# Reading a nanobody interface on Hfq, substitution by substitution

The starting design was a 113-residue nanobody (VHH) against the RNA chaperone Hfq from Thermoanaerobaculum.

Target sequence: MENNQQKPSMDVQDSFLATLRREGKPVFVYLLTGKRLTGFIKRFDRYCLVVESHGQEHLVFKHAVASLCLARGEGEGGS

Starting nanobody: QVQLQESGGGLVQPGGSLRLSCAASGTILSDSALGWYRQAPGKERELVASISIKGSLFYAESVEGRFTISRDNVKNTLYLQMNSLKPEDTAMYYCRDNTKDSWGQGTQVTVSS

Structure prediction before any mutation:
């Protein structure tokens, strides 16, 4: 019999952010204002990210984020 | 406690090269994401290059193709090879253990024509 239970405590957002924080890869954070932060995910909770950008920590409210991706391309870094 | 000590800075002519070193104690650098940052007088600090825990590299657009970040796990040392240096590269350079949030004291790089 197939097991269809979904773990309710982890979603796609939390999994994505946790991996980026753990690996220490820099990200672009695109804000709804049109501003882009470049930096590292330090901490996050349900409502907020703490992003270190150029040595300064920013508290970023998730509802102000349009999207987030790895800096300079997808996946492994440059050559 | 984690301690980071940069060295290798100095005065160099445009087009020259320098190699910065960041020796670590109290931590194993291969367990951390690492970065080089710089700050010129009157400017905000900026990320120059980073290496992730798994070895993925990032470079700021202003230095890509000229600078190379690397790590020597045997010597527990982070490096920044800086080639084709420009006056705009003049700054205090800091290494950072981004995983443990530890900063070095900095080493001055001055590119003067």
């Amino acid at each position: 019999m197939e097991n269809n239970q979904q773990k309710p405590s982890m979603d796609v957002q939390d999994s994505f952010l946790a991996t980026l924080r753990r690996e220490g890869k820099p990200v672009f954070v695109y804000l709804l204002t049109g501003k882009r932060l470049t930096g590292f995910i330090k901490r996050f909770d349900r409502y907020c990210l703490v992003v270190e950008s150029h040595g300064q920590e920013h508290l970023v409210f998730k509802h102000a984020v349009a999207s987030l991706c790895l800096a300079r391309g997808e996946g492994e870094g440059g050559s | 406690q984690v301690q980071l000590q940069e060295s290798g800075g100095g005065l160099v002519q445009p087009g020259g090269s320098l190699r910065l070193s960041c020796a670590a104690s109290g931590t194993i650098l291969s367990d951390s994401a690492l970065g080089w940052y710089r700050q010129a007088p009157g400017k905000e600090r900026e990320l120059v290059a980073s290496i992730s825990i798994k070895g993925s590299l990032f470079y700021a657009e202003s230095v890509e193709g000229r600078f190379t970040i690397s790590r020597d796990n045997v010597k527990n040392t982070l490096y920044l090879q800086m080639n084709s240096l420009k006056p705009e590269d003049t700054a205090m350079y800091y290494c950072r253990d981004n995983t443990k949030d530890s900063w070095g004291q900095g080493t001055q790089v001055t590119v003067s024509s």

Numbering is sequential along each chain, with no antibody scheme applied. None of these binders was made or tested, so all structures and binding effects are computed predictions.

The nanobody lay across the target's strands and neighbouring loops. In CDR1, A33 rested on target G24. In CDR2, I53 and K54 engaged target E23 at the end of a helix, S50 met target F40, and F58 covered target P26, A71 and R72. CDR3 reached target F40, K42 and E52. Framework residues Y37, L47 and W103 bordered the target's H54–G55 loop, and framework E64 paired with target R72.

Each trial was built on, and compared with, the best design so far, called the reference. Substitutions always refer to the binder.

## Trial 1: L57T and N98L

With L57T in CDR2 and N98L in CDR3, predicted binding was essentially unchanged. Position 57 only grazed the target's tail with either residue. L98, like the asparagine, lay against target F40 and hydrogen-bonded to K42 through backbone, so the amide side chain seemed dispensable. The starting design remained the reference.

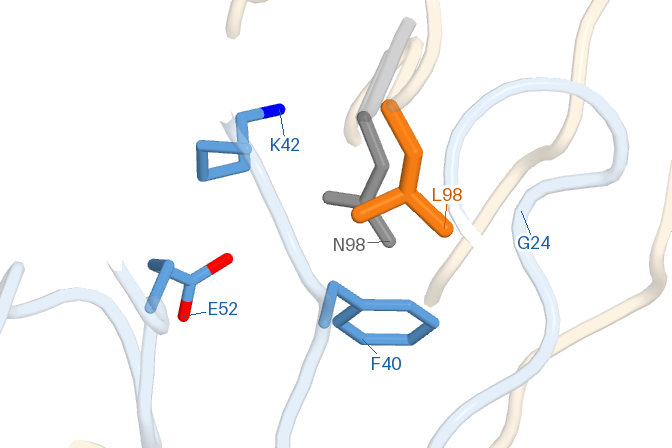
N98L near target F40 and K42, with the old side chain gray, the new one orange and target residues blue. Throughout, dashed lines are the polar contacts of just the one model drawn; only those that persist from model to model count as bonds in the text.

## Trial 2: S52R and R96Y

S52R in CDR2 and R96Y in CDR3 made predicted binding much weaker, and the variant could not be placed reliably. Binder S52 had skimmed target E23, G24 and K25, where arginine may not fit. Tyrosine also lacks the charge behind R96's salt bridge to target E52. Either could explain the loss, and neither was kept.

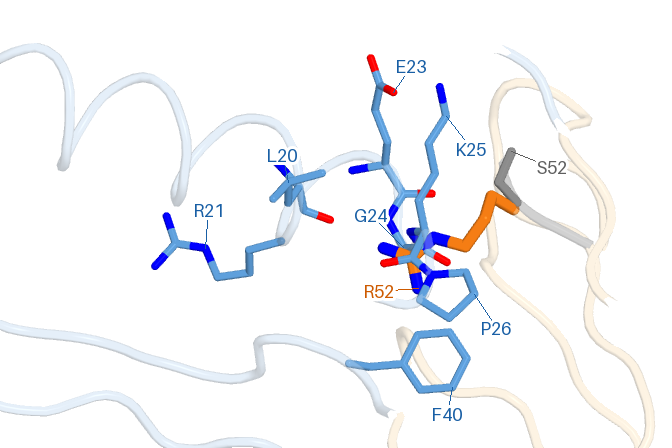
S52R near target E23, G24 and K25, overlaid on the earlier design's pose.

## Trial 3: A33N and S52H

The modelled interface deteriorated sharply with A33N in CDR1 and S52H, leaving the binding geometry uncertain. Both original side chains were small and faced the turn around target G24. Larger ones plausibly crowd that stretch of backbone. The pair was dropped.

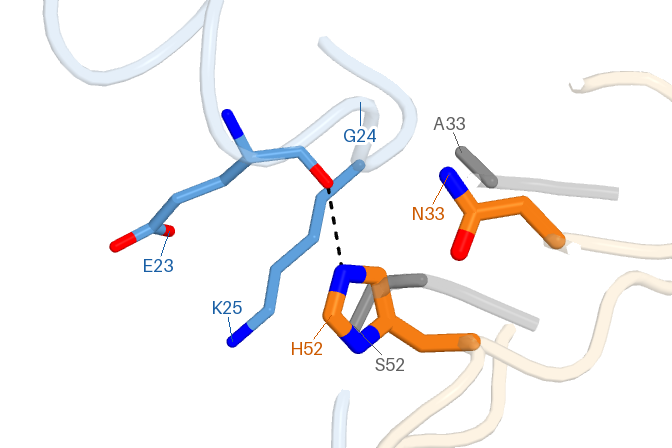
S52H and A33N beside target E23, G24 and K25.

## Trial 4: S52N and Y59R

Combining S52N with Y59R, both in CDR2, greatly decreased predicted affinity. No dependable pose emerged. Even asparagine may be too large beside target G24, while arginine at 59 would put a positive charge near target R72, which the tyrosine had brushed. The reference stood.

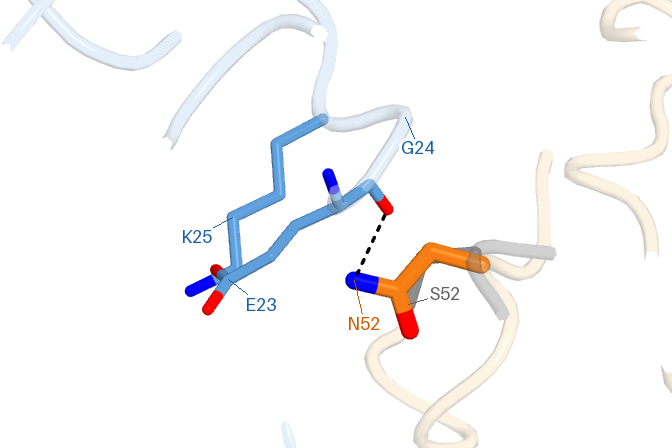
S52N beside target E23, G24 and K25.

## Trial 5: L57D and D101A

L57D with D101A in CDR3 gave far weaker predicted binding. Neither new residue touched the target consistently. The salt bridge from D101 to target K42 vanished, and target E52 lost both its hydrogen bond from binder Y37 and its packing with R96. Disruption of this polar cluster seems likelier to matter than the peripheral L57D, though the two were not separated. Both were discarded.

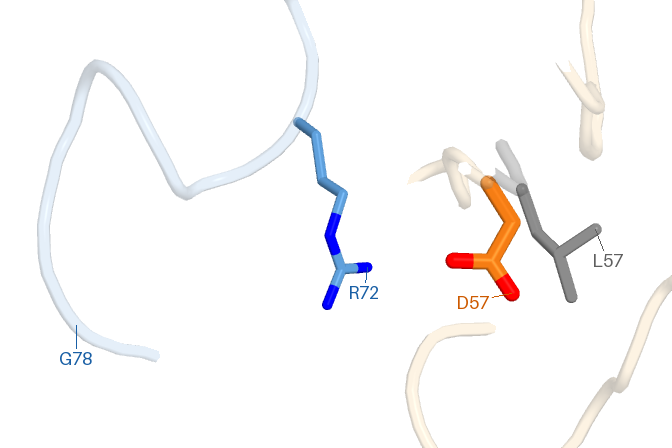
L57D with target R72 and G78.

## Trial 6: S52A and L57T

Predicted affinity increased with S52A and L57T, and this variant became the reference. A52 skimmed target E23, G24 and K25 as serine had, T57 made no lasting contact, and framework R45 gained a hydrogen bond to the backbone of target G55. A methyl group may sit more comfortably here than a hydroxyl, but the local contacts do not explain the gain.

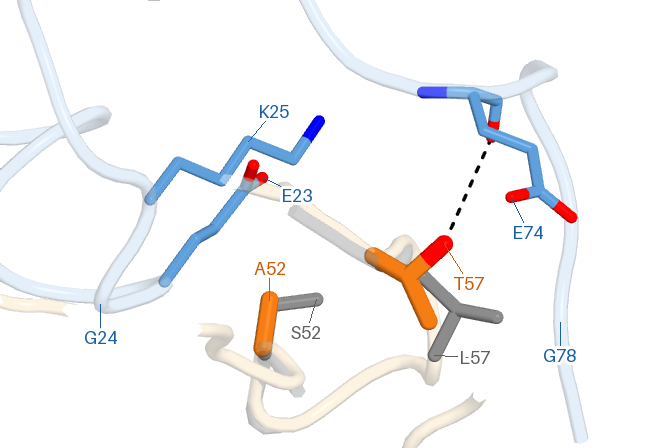
S52A and L57T with target E23, G24, K25, E74 and G78.

## Trial 7: S32N, S56Y and F58L

S32N in CDR1, together with S56Y and F58L in CDR2, improved the modelled interface. Where S56 had merely brushed target K25, Y56 lay against K25, P26 and L70 and hydrogen-bonded to the backbone of A71. Tyrosine suits such a site, offering a broad ring and a polar tip.

L58 retained phenylalanine's contacts with target P26, A71 and R72, and binder A52 now nestled against target K25. Position 32 stayed clear of the interface. All three substitutions entered the reference.

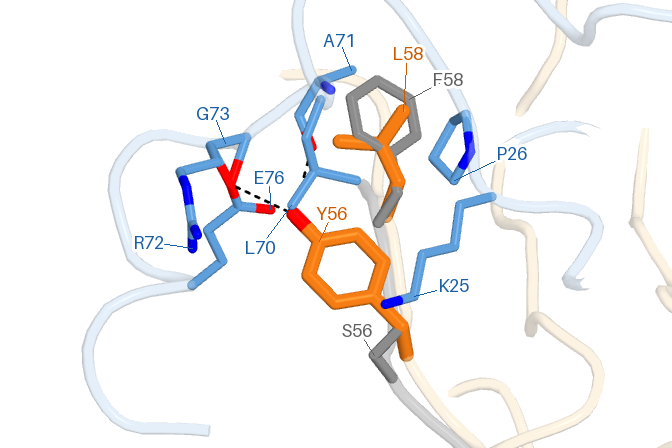
F58L and S56Y against target K25, P26, L70, A71 and R72.

## Trial 8: Y56D, L58I and R96E

Predicted binding became much weaker with Y56D, L58I and R96E, and the model found no trustworthy arrangement. Aspartate cannot replace a ring spread over target P26 and L70, and isoleucine branches differently from leucine. Glutamate at 96 would probably repel target E52, arginine's former partner. None was retained.

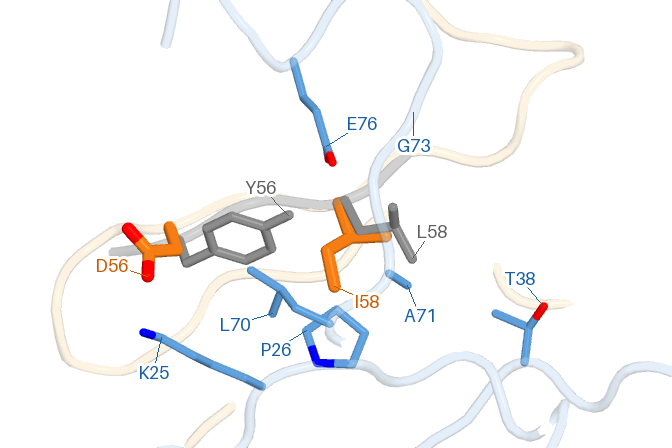
L58I and Y56D near target K25, P26, L70 and A71, superimposed on the earlier design's pose.

## Trial 9: Y56S and L58F

Y56S and L58F restored two starting residues, and predicted affinity decreased steeply. F58 still covered target P26, A71 and R72, but S56 only grazed K25. Since N32 remained, the gain in trial 7 evidently depended on the 56/58 pair, with the contacts pointing mainly to tyrosine. The reference kept Y56 and L58.

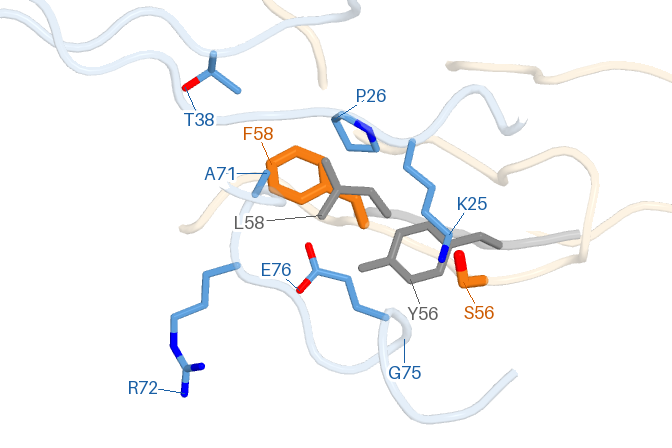
L58F and Y56S with target K25, P26, A71 and R72.

## Trial 10: S50K, Y56K and L58I

The CDR2 combination S50K, Y56K and L58I severely degraded the modelled interface, leaving no well-defined pose. Lysine at 50 would bring a long, charged chain against target F40, and lysine at 56 would trade ring packing for a like charge beside target K25. The share due to L58I is unknown. All three were dropped.

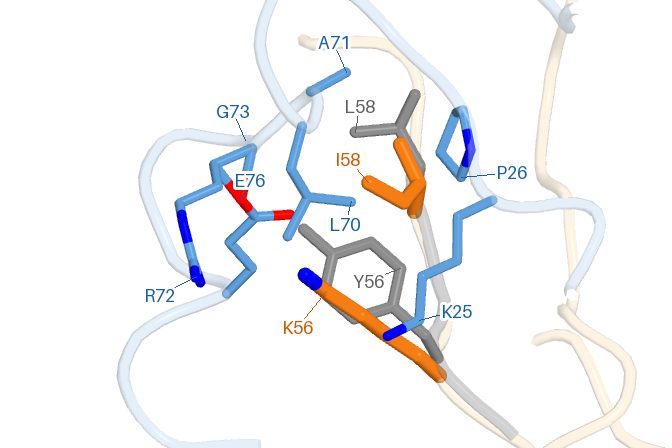
Y56K and L58I near target K25, P26, L70 and R72, laid onto the earlier design's pose.

## Trial 11: A33T and I53R

A33T and I53R brought a large decrease in predicted affinity, with no reliable placement. Threonine adds branching against target G24. I53 had rested on target E23 and shared a backbone hydrogen bond with it. Arginine might seem a natural partner for that glutamate, but binder K54 already supplied one, and target R22 lies next door. The reference was unchanged.

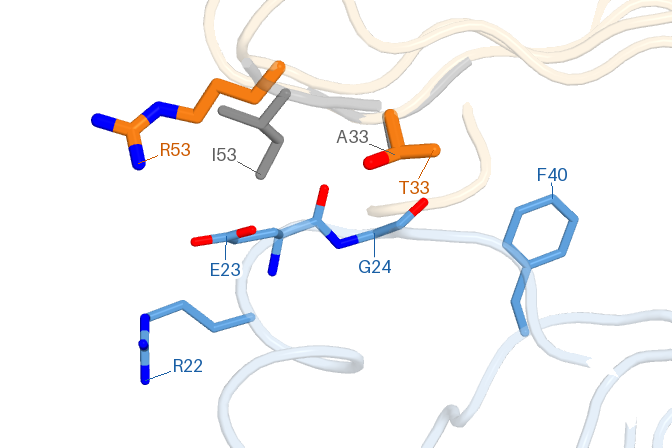
A33T and I53R near target R22, E23 and G24, overlaid on the earlier design's pose.

## Trial 12: S50F and Y56F

With S50F and Y56F, the modelled interface deteriorated badly and the pose became uncertain. A ring at 50 may be too bulky for the space serine occupied against target F40. Phenylalanine at 56 lacks the hydroxyl that presumably bonded to target A71. Neither was adopted.

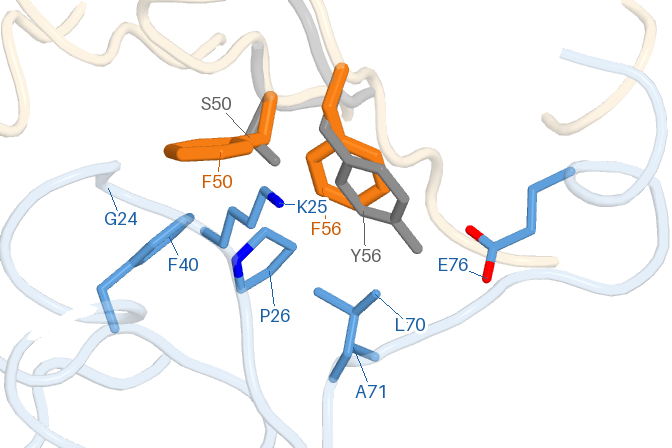
Y56F and S50F near target P26, F40, L70 and A71, superimposed on the earlier design's pose.

## Trial 13: S50F and N98Y

Pairing S50F with N98Y also made predicted binding far weaker. The model gave no convincing complex. N98's contact in the reference was its backbone hydrogen bond to target K42, and two new rings around F40 may have prevented that close approach. The pair was set aside.

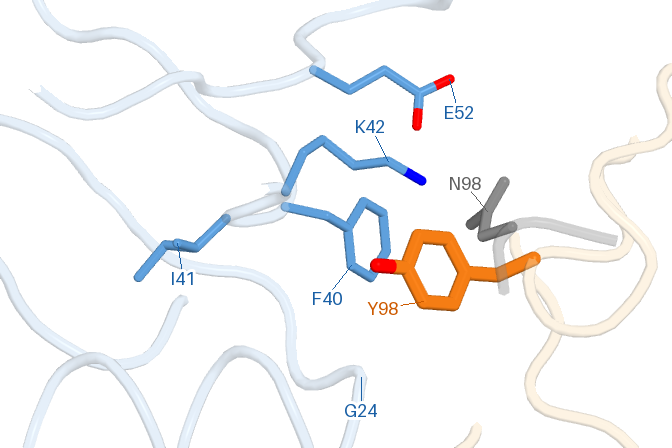
N98Y near target F40, K42 and E52.

## Trial 14: A52N and Y56F

Predicted affinity fell heavily with A52N and Y56F, and the binder's position was unresolved. A52 had fitted against target K25, and this was another loss involving a larger residue there. Y56F again removed the hydroxyl, so the cause stayed ambiguous. The reference held.

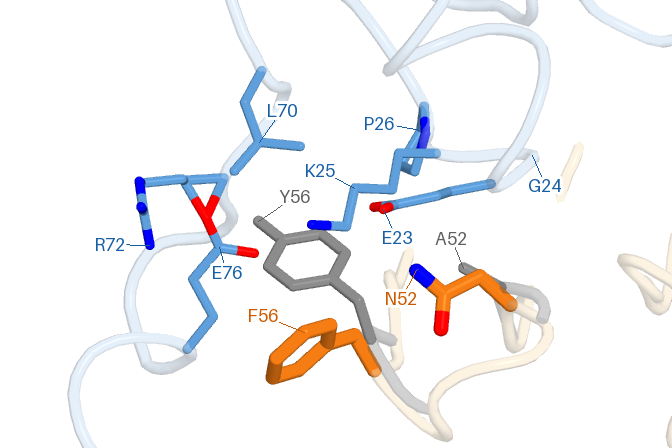
Y56F and A52N near target G24, K25, P26 and L70, laid onto the earlier design's pose.

## Trial 15: A33S, N98K and D101E

A33S, N98K and D101E left predicted binding much weaker, without a credible pose. Serine adds polarity against target G24, lysine places a positive charge near target K42, and glutamate lengthens the side chain that formed a salt bridge with K42. Any of these could have contributed, and none carried forward.

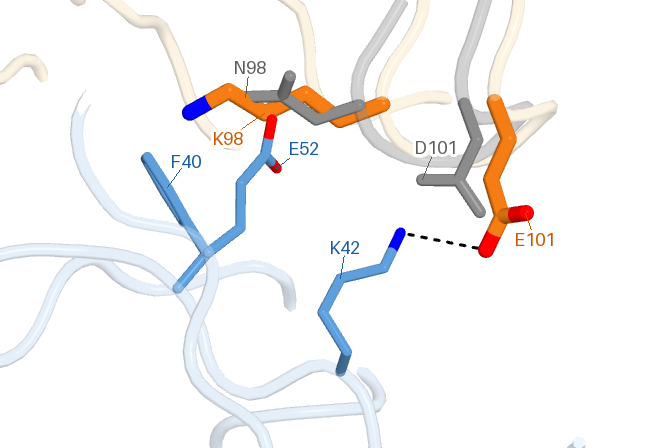
N98K and D101E near target F40, K42 and E52.

## Trial 16: R96N and N98H

The modelled interface deteriorated greatly under R96N and N98H, and no pose could be trusted. Although R96 sat near the like-charged target K42, it formed a salt bridge with target E52, which a short, neutral asparagine cannot do. Histidine put a ring at the position bonded to K42. The variant was dropped.

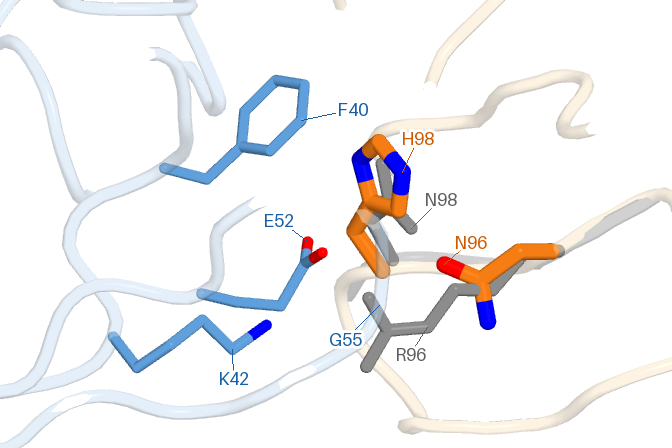
N98H and R96N near target F40, K42 and E52, overlaid on the earlier design's pose.

## Trial 17: Y59F and N98H

Y59F with N98H gave stronger predicted binding and became the reference. H98 kept the backbone hydrogen bond to target K42 and restored packing on F40, which N98 had lost along the way. Neither residue at 59 made steady contact, so histidine is the likelier contributor, and R96N the likelier cause of the loss in trial 16.

The gain came even though binder D101 now sat near the like-charged target E52, and R96 kept only its salt bridge to that glutamate, without the packing.

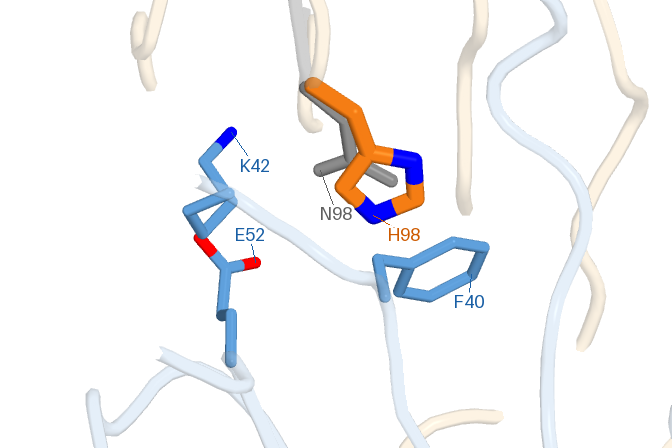
N98H with target F40, K42 and E52.

## Trial 18: S50V and K54G

S50V and K54G decreased predicted affinity by a wide margin. V50 touched target P26 as well as F40, but G54 gave up lysine's packing and salt bridge with target E23. That loss, perhaps with a looser CDR2, is a plausible cause, although valine could also have crowded the site. Neither was kept.

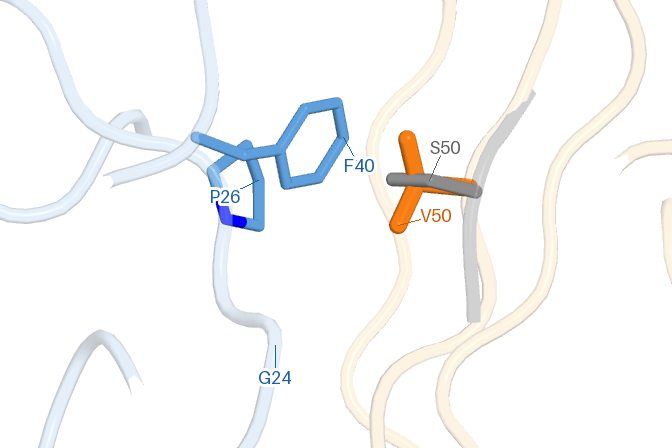
S50V near target G24, P26 and F40.

## What the predictions favor on Hfq

The best design came from trial 17 and carried S32N, S52A, S56Y, L57T, F58L, Y59F and N98H. Its modelled interface was confident, and its predicted binding was far stronger than the starting design's.

Final nanobody: QVQLQESGGGLVQPGGSLRLSCAASGTILSDNALGWYRQAPGKERELVASIAIKGYTLFAESVEGRFTISRDNVKNTLYLQMNSLKPEDTAMYYCRDHTKDSWGQGTQVTVSS

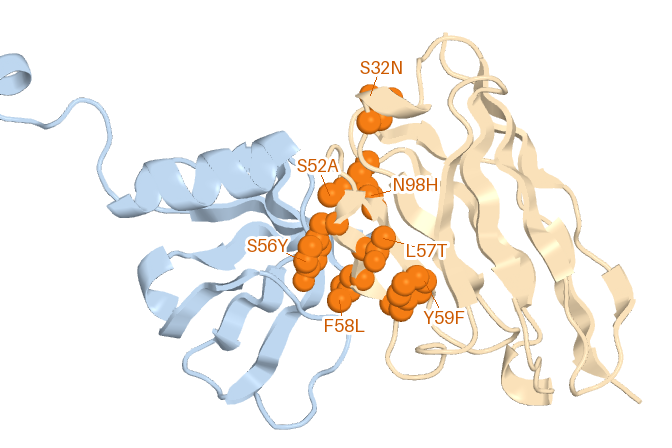
The final complex, with the target pale blue, the binder pale orange and side chains that differ from the start as orange spheres.

The predictions favor tyrosine at binder position 56, covering target K25, P26 and L70 and bonding to A71, with a hydrophobic neighbour such as leucine at 58. Histidine at 98 suits target F40 while preserving the backbone bond to K42. Small residues are favored close to the target's surface: alanine at 33 and 52 against the G24 turn, and serine at 50 against F40.

Around these, the best models kept three salt bridges: binder K54 to target E23, R96 to target E52, and D101 to target K42. Binder I53 held the backbone of target E23, while framework Y37, R45, L47 and W103 gripped the target's H54–G55 loop. Binder positions 32, 57 and 59 made no steady contact.

The predictions argue against adding bulk at 33, 50 or 52, replacing Y56, or removing those charged partners. Because every trial changed several residues together, these preferences remain inferences from combinations.